Reshaping a nanobody against an L7Ae-family protein

The nanobody covers a mostly helical surface on its target, a ribosomal protein L7Ae/L30e/S12e/Gadd45 domain-containing protein from the FCB group. Leucine, isoleucine and alanine side chains lie there among serines, a glutamine and a lysine.

Target sequence: MSELDSEAASALASLVGIGCQSGDTVMGLSAVRRARELAFVFADAELAQGTLGELSRLRGSGTRVYRVTPLRLLTAAAGREDVLVVGIKPGSLADGIAKKM

Starting nanobody: QVQLVESGGRLVQTGGSLRLSCAASGDTFSIINVGWFRQAPGKEREFVAAILLSEDSTYYADSVAGRFTISRDNAKNTVALQMNSLKPEDTAIYYCAASTSGAAVGLYTYWGQGTQVTVSS

A model of the two together, with the target as the first chain:
């Protein structure tokens, strides 16, 4: 599983926040598990290893999965410092995120 | 503190075009992101488009992609929404909103009063 460093995470926070307003960012493990298709998943490093493994398997479906320490670097924009996983749906927002990576 | 004023909303026919403007005043140097939102009667406010001013990067809701274009004027205190191929379902009050430095870009703190767009069949 790839690691997203803190500078890279901070650079993406604005796009994650826009996604919350557009409906393209899904918040929380349950929401990520229910999502039909995701371009990205960002997971906090404090998640249990079994959960990180589950999320890492999403790469088989084309999802890009990253570990972030701490995830709030991405989620503070949305006021969701309480979540440990976020997902990004495919579309122009995900394309913008990919360009910054 | 930032103040935002939308203009340009009016009645147009299906298939027509309309250009909305968002004029910003006050502490405009702090603005980093401008978004357009809309609210139809009985519906929740929904995202339409956003522009990140540092790089002029633009993002669109799927329902408007390819029809609407967000841009900024060279005066930098004005952001426009060009709306083409309008449909009755685009009928709504359109709001511009701004986020500022020191707040997260996706957290829109300042909102305009709105401008009505009505698309008739």
């Amino acid at each position: 599983m790839s690691e997203l460093d803190s500078e890279a995470a901070s650079a993406l926070a604005s796009l994650v926040g826009i996604g919350c307003q557009s409906g393209d960012t899904v918040m929380g493990l349950s929401a990520v598990r229910r999502a039909r298709e995701l371009a990205f998943v960002f997971a906090d490093a404090e998640l249990a290893q079994g959960t990180l493994g589950e999320l890492s398997r999403l790469r088989g479906s084309g999802t890009r999965v990253y570990r972030v320490t701490p995830l709030r670097l991405l989620t503070a924009a949305a006021g969701r410092e309480d979540v440990l996983v976020v997902g990004i749906k495919p579309g122009s927002l995900a394309d913008g995120i990919a360009k910054k990576m | 503190q930032v103040q935002l004023v939308e203009s340009g909303g009016r009645l147009v026919q299906t298939g027509g075009s309309l250009r909305l403007s968002c004029a910003a005043s006050g502490d405009t140097f702090s603005i980093i992101n401008v978004g357009w939102f809309r609210q139809a009667p009985g519906k929740e406010r929904e995202f339409v488009a956003a522009i990140l001013l540092s790089e002029d990067s633009t993002y669109y809701a799927d329902s408007v992609a390819g029809r609407f274009t967000i841009s900024r004027d060279n005066a930098k205190n004005t952001v426009a929404l060009q709306m083409n191929s309008l449909k009755p379902e685009d009928t709504a009050i359109y709001y511009c909103a701004a986020s500022t430095s020191g707040a997260a870009v996706g957290l829109y703190t300042y909102w305009g009063q709105g401008t009505q767009v009505t698309v008739s069949s």

Numbering runs sequentially along each chain and follows no antibody scheme. Every structure and outcome here comes from computation, and none is measured. Each mutant is built on and compared with the reference, the best design so far. All replacements are in the nanobody.

Q: In CDR3, L107 grazes target A77 and Y108 rests on target Q21. What do L107->P and Y108->K do?

A: They are predicted to destabilize the complex, and no reliable pose emerges. Losing the aromatic ring or constraining the backbone could be responsible.

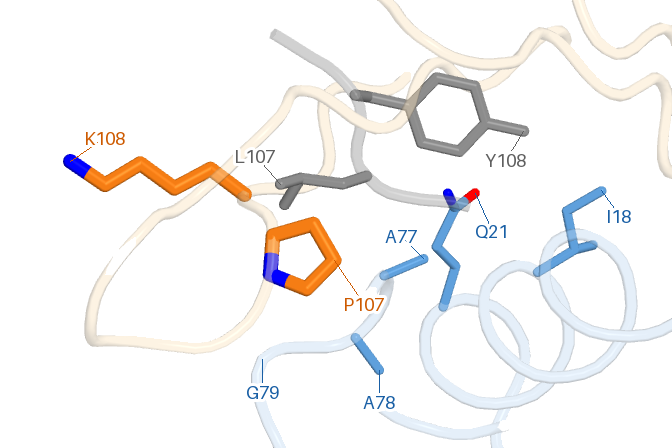
L107->P and Y108->K near target Q21 and A77, with old side chains gray, new ones orange and target residues blue. These views use one predicted model apiece and draw its polar contacts as dashes; the text follows the consensus of the predictions, so the two can differ.

Q: A50 in CDR2 lies against target I18. In CDR3, V105 meets target S14, and G106 brushes target G17 and Q21. How do A50->L, V105->H and G106->S fare?

A: Strong destabilization is predicted, with no dependable placement of the nanobody. All three residues grow, so crowding is plausible.

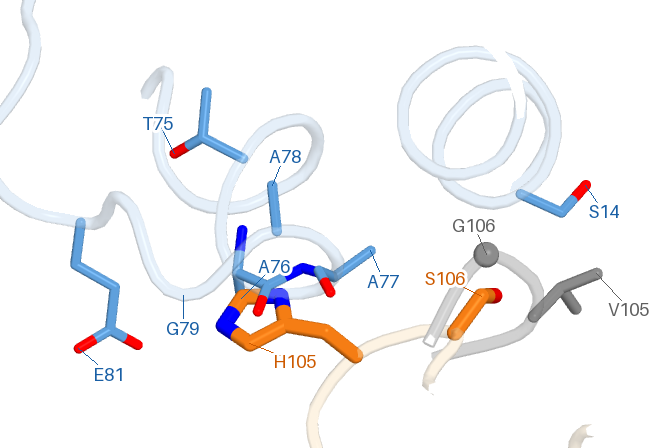
V105->H and G106->S, overlaid on the reference pose, near target S14 and A77.

Q: In CDR2, L52 lightly contacts target S14 and L15, while E55 forms a salt bridge with target K100. What follows from L52->V and E55->S?

A: The complex is predicted to be much less stable, and its geometry is uncertain. Serine cannot supply the charge, and valine may reach too short.

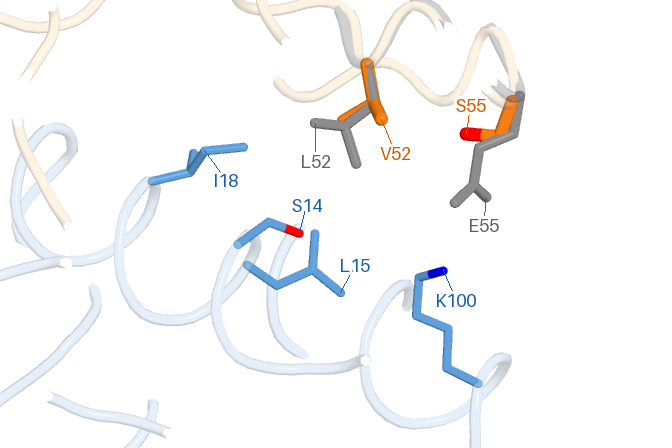
L52->V and E55->S on the reference pose, with target S14, L15 and K100.

Q: CDR3's S99 has no lasting target contact, and V105 touches target S14. What about S99->K with V105->P?

A: This pair is predicted to destabilize the complex greatly. There is no trustworthy pose to explain why, though the added positive charge is one candidate.

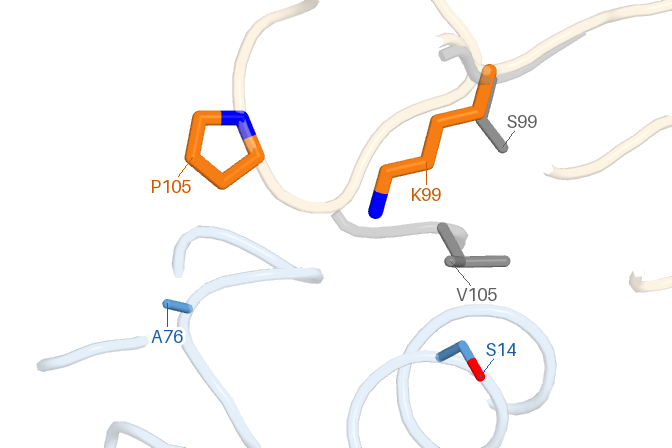
V105->P and S99->K on the reference pose, near target S14 and A76.

Q: N33 in CDR1 just reaches target I18, while Y59 in CDR2 spans target L15, I18, S92 and L93. What happens with N33->Y and Y59->R?

A: Predicted stability falls sharply, leaving no clear pose. Arginine may suit this largely nonpolar patch poorly, or the new tyrosine may crowd it.

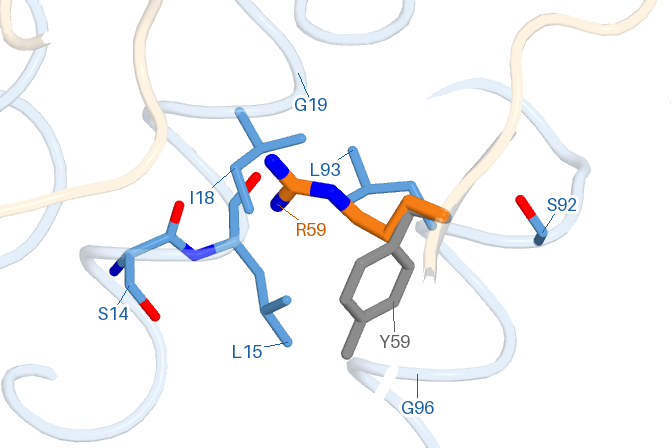
Y59->R on the reference pose, among target L15, I18, S92 and L93.

Q: L52 skims target S14 and L15, and Y108 leans on target Q21. How does the complex respond to L52->Y and Y108->W?

A: It is predicted to be strongly destabilized, without a settled arrangement. Either larger side chain might be hard to accommodate.

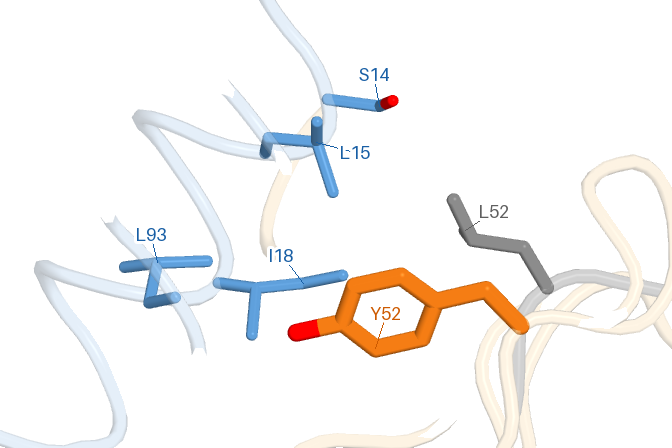
L52->Y beside target S14, L15 and I18.

Q: A50 sits against target I18, and L107 is at the edge of target A77. What comes of A50->K and L107->V?

A: A large loss of stability is predicted, and the contacts cannot be assigned. Burying lysine beside an isoleucine is a possible cost.

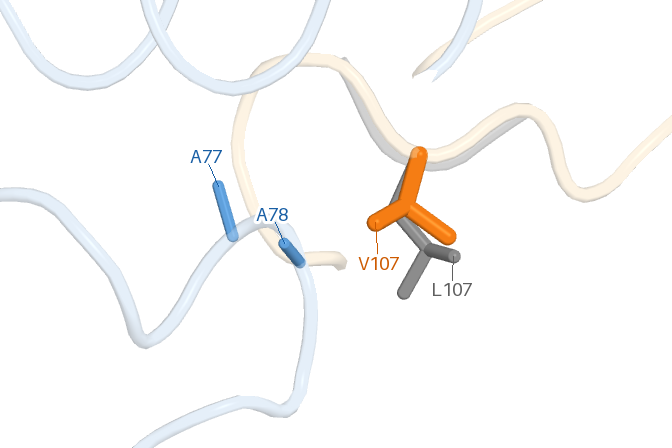
L107->V on the reference pose, near target A77 and A78.

Q: In CDR3, A104 contacts target A77 and V105 contacts target S14. What is the effect of A104->G and V105->P?

A: Predicted stability is essentially unchanged, so the starting design remains the reference. G104 loses its contact, but P105 meets target S14 and A77, and the G106 backbone gains a hydrogen bond to target Q21. These changes may cancel. Proline is tolerated here, which casts suspicion on S99->K in the earlier pairing.

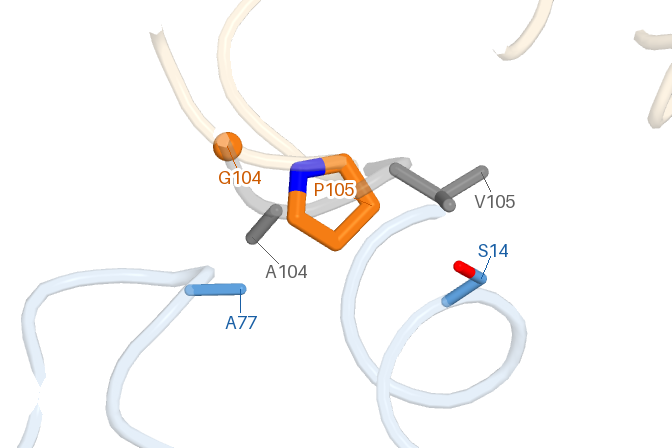
V105->P and A104->G beside target S14 and A77.

Q: E55 pairs with target K100, and Y59 covers target L15, I18, S92 and L93. How do E55->D and Y59->V fare?

A: They are predicted to stabilize the complex greatly, and this mutant becomes the reference. D55 keeps the salt bridge, while V59 contacts target I18 and L93. N33 settles against target I18, L52 against target S14, and the Y60 backbone hydrogen-bonds to target S92, although framework F37 leaves target Q21. The shorter side chains may together let CDR2 sit closer.

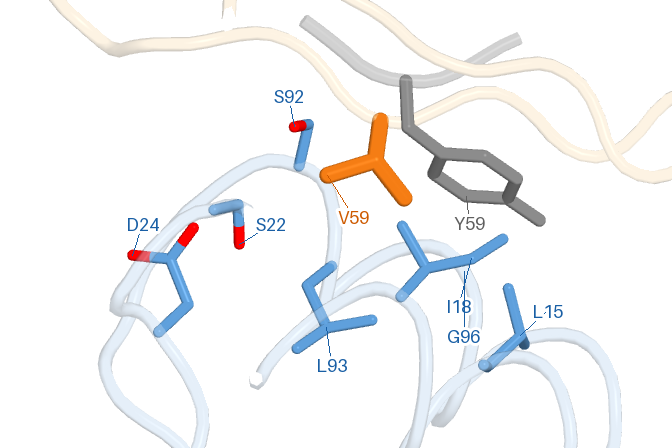
Y59->V among target L15, I18, S92 and L93.

Q: L52 now presses on target S14 and L15, and T58 in CDR2 grazes target S92. What do L52->T and T58->S do?

A: The prediction is severe destabilization, with no reliable pose. A short, polar threonine probably cannot reproduce leucine's hydrophobic contact, though the serine may contribute.

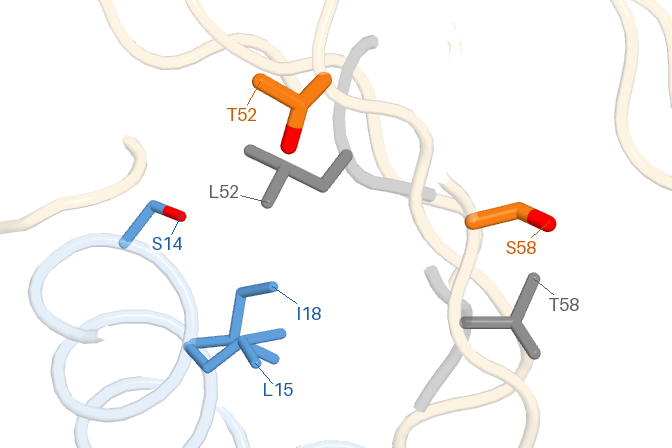
L52->T and T58->S with target S14, L15 and I18.

Q: N33 and V59 both touch target I18, and V59 also meets target L93. What about N33->F with V59->G?

A: The mutant is predicted to form a far less stable complex of uncertain shape. Glycine removes a nonpolar side chain, and phenylalanine may be too large for its site.

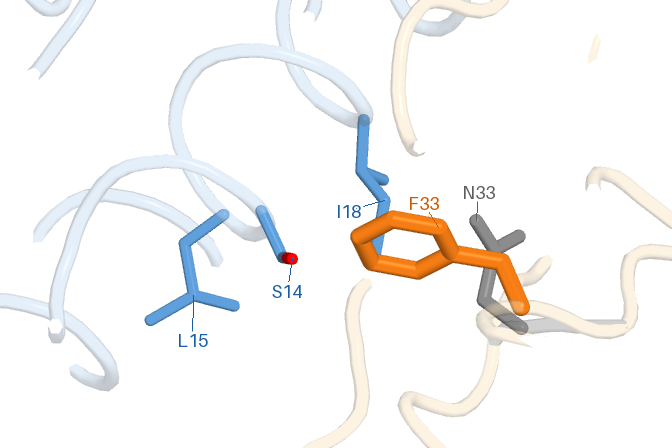
N33->F on the reference pose, near target S14, L15 and I18.

Q: A50 brushes target I18, L52 rests on target S14 and L15, and G106 skims target G17 and Q21. What follows from A50->L, L52->I and G106->S?

A: Together they are predicted to destabilize the complex heavily, and no placement is convincing. Two of these replacements also appeared together in an earlier destabilizing mutant, suggesting little room at position 50 or 106.

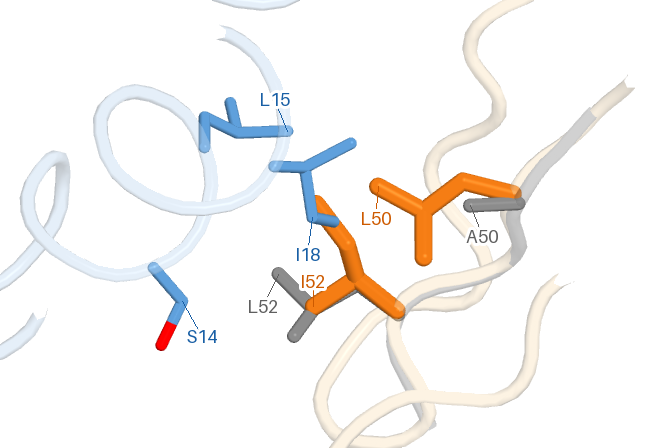
L52->I and A50->L on the reference pose, beside target S14, L15 and I18.

Q: S57 in CDR2 only just reaches target L15 and K100, while V105 now lies on target A77. What happens with S57->V and V105->P?

A: The pair is predicted to stabilize the complex, and both are carried forward. V57 nestles against target L15 and G96, and P105 against target A13, S14 and A77. Added nonpolar contact is the likely benefit, perhaps helped by a stiffer CDR3.

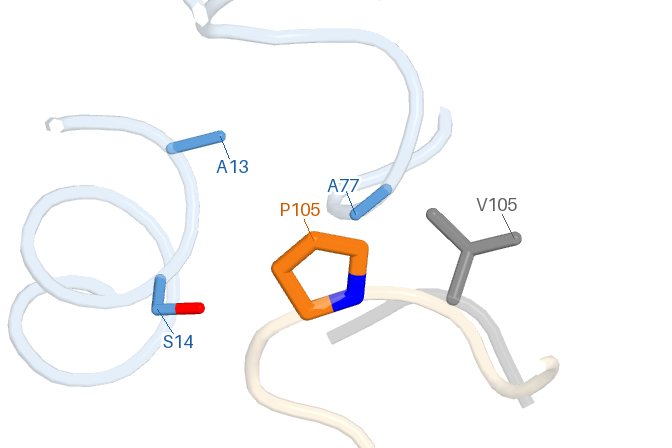
V105->P near target A13, S14 and A77, with the old nanobody laid onto the new pose.

Q: I32 in CDR1 grazes target S14, and L52 contacts target L15. What is the effect of I32->P and L52->F?

A: Predicted stability drops steeply. P32 has no lasting contact. F52 reaches target S14, L15 and I18, but N33 and A50 lose target I18, and V57 loses target L15. The ring seems to gain its contacts at its neighbors' expense, though proline could also distort CDR1.

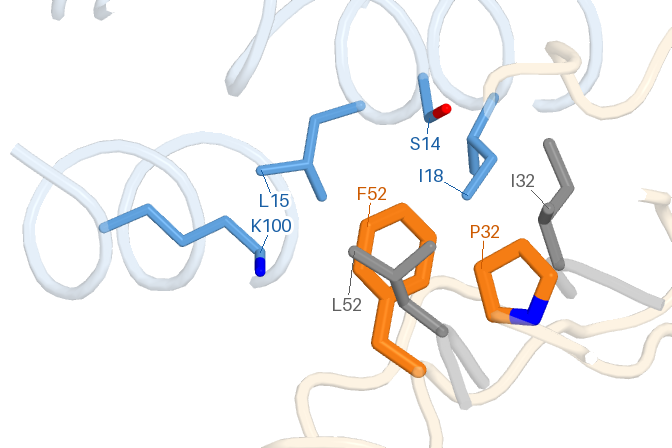
L52->F and I32->P with target S14, L15 and I18.

Q: D55 pairs with target K100, A104 touches target A77, and Y108 lies against target Q21. How do D55->Q, A104->L and Y108->W fare?

A: They are predicted to destabilize the complex strongly, and the pose shifts. Q55 touches target K100 without a salt bridge, L104 loses contact, and W108 hydrogen-bonds to target Q21. L52 gains target I18 and the T58 backbone bonds to target S92, but F47 and A50 leave target I18, and V57 leaves target L15. The new bonds apparently cannot repay the lost charge pairing and packing.

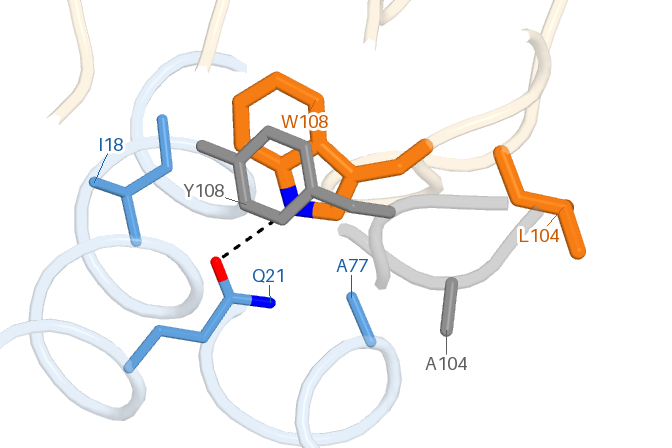
Y108->W and A104->L near target I18, Q21 and A77.

Q: V57 sits on target L15 and G96, and T58 brushes target S92. What comes of V57->P and T58->N?

A: A much less stable complex is predicted, with no dependable pose. Proline removes a backbone hydrogen-bond donor and may bend this part of CDR2.

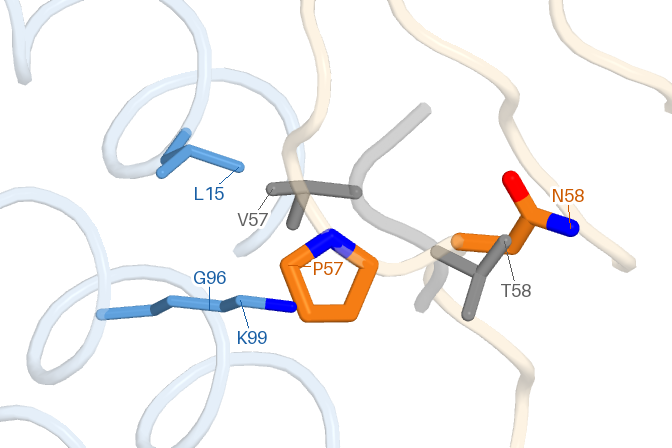
V57->P and T58->N beside target L15, G96 and K99.

Q: The nanobody's S99, T100 and L107, all in CDR3, make no persistent target contact. What do S99->D, T100->V and L107->Q do?

A: They are predicted to stabilize the complex, and all three enter the reference. D99 and V100 stay clear of the target, while Q107 grazes target Q21. G106 gains a backbone-to-backbone hydrogen bond with target A77, as A104 loses target A77 and P105 loses target A13. The benefit may be indirect, through the shape of the loop.

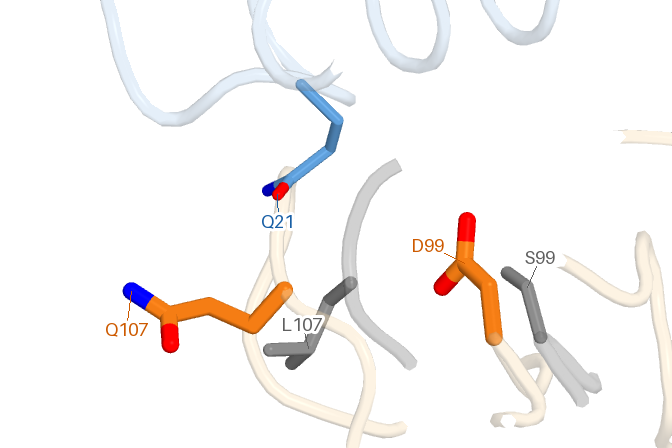
L107->Q and S99->D with target Q21.

Q: N33 rests on target I18, and Q107 lightly contacts target Q21. What about N33->V with Q107->L?

A: This mutant is predicted to destabilize the complex. V33 still meets target I18, and L107 has no lasting contact. These small differences do not clearly explain the result.

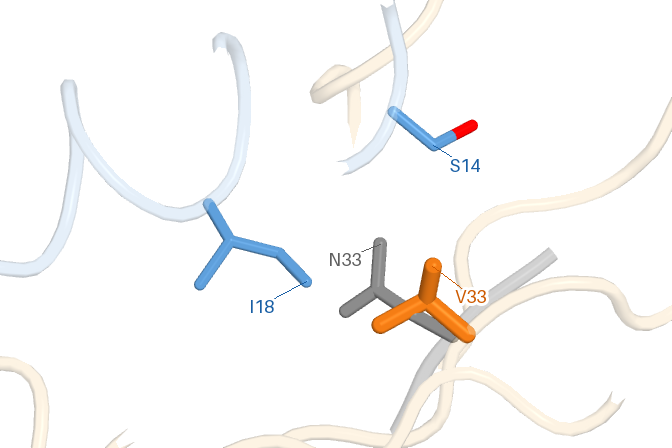
N33->V beside target S14 and I18.

The best design carries E55->D, S57->V, Y59->V, S99->D, T100->V, V105->P and L107->Q. Its modelled interface is confident, and its complex is predicted to be far more stable than the starting one.

Final nanobody: QVQLVESGGRLVQTGGSLRLSCAASGDTFSIINVGWFRQAPGKEREFVAAILLSDDVTVYADSVAGRFTISRDNAKNTVALQMNSLKPEDTAIYYCAADVSGAAPGQYTYWGQGTQVTVSS

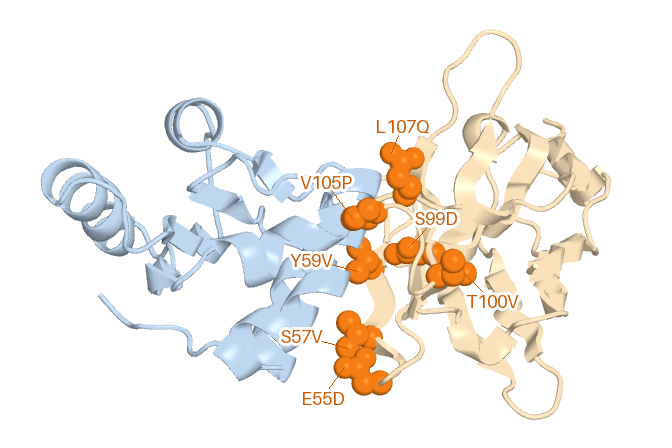
The whole final complex, with the target pale blue, the nanobody pale orange and the changed side chains as orange spheres.

The predictions favor compact nonpolar side chains over target L15, I18 and L93, supplied by the nanobody's A50, L52, V57 and V59, with N33 alongside and an acidic residue at 55 facing target K100. The aromatic F37, F47 and Y108 gather around target Q21, and P105 lies on target A77. Backbone hydrogen bonds join Y60 to target S92, and G106 to target Q21 and A77. In CDR3, D99, V100 and Q107 are favored as a group.

The predictions disfavor mutants that add bulk at nanobody position 33, 50 or 106, replace L52 or Y108, remove the charge at 55, or put proline at 57 or a positive charge at 59 or 99. Each of these replacements comes with others, so the cautions are inferences from combinations.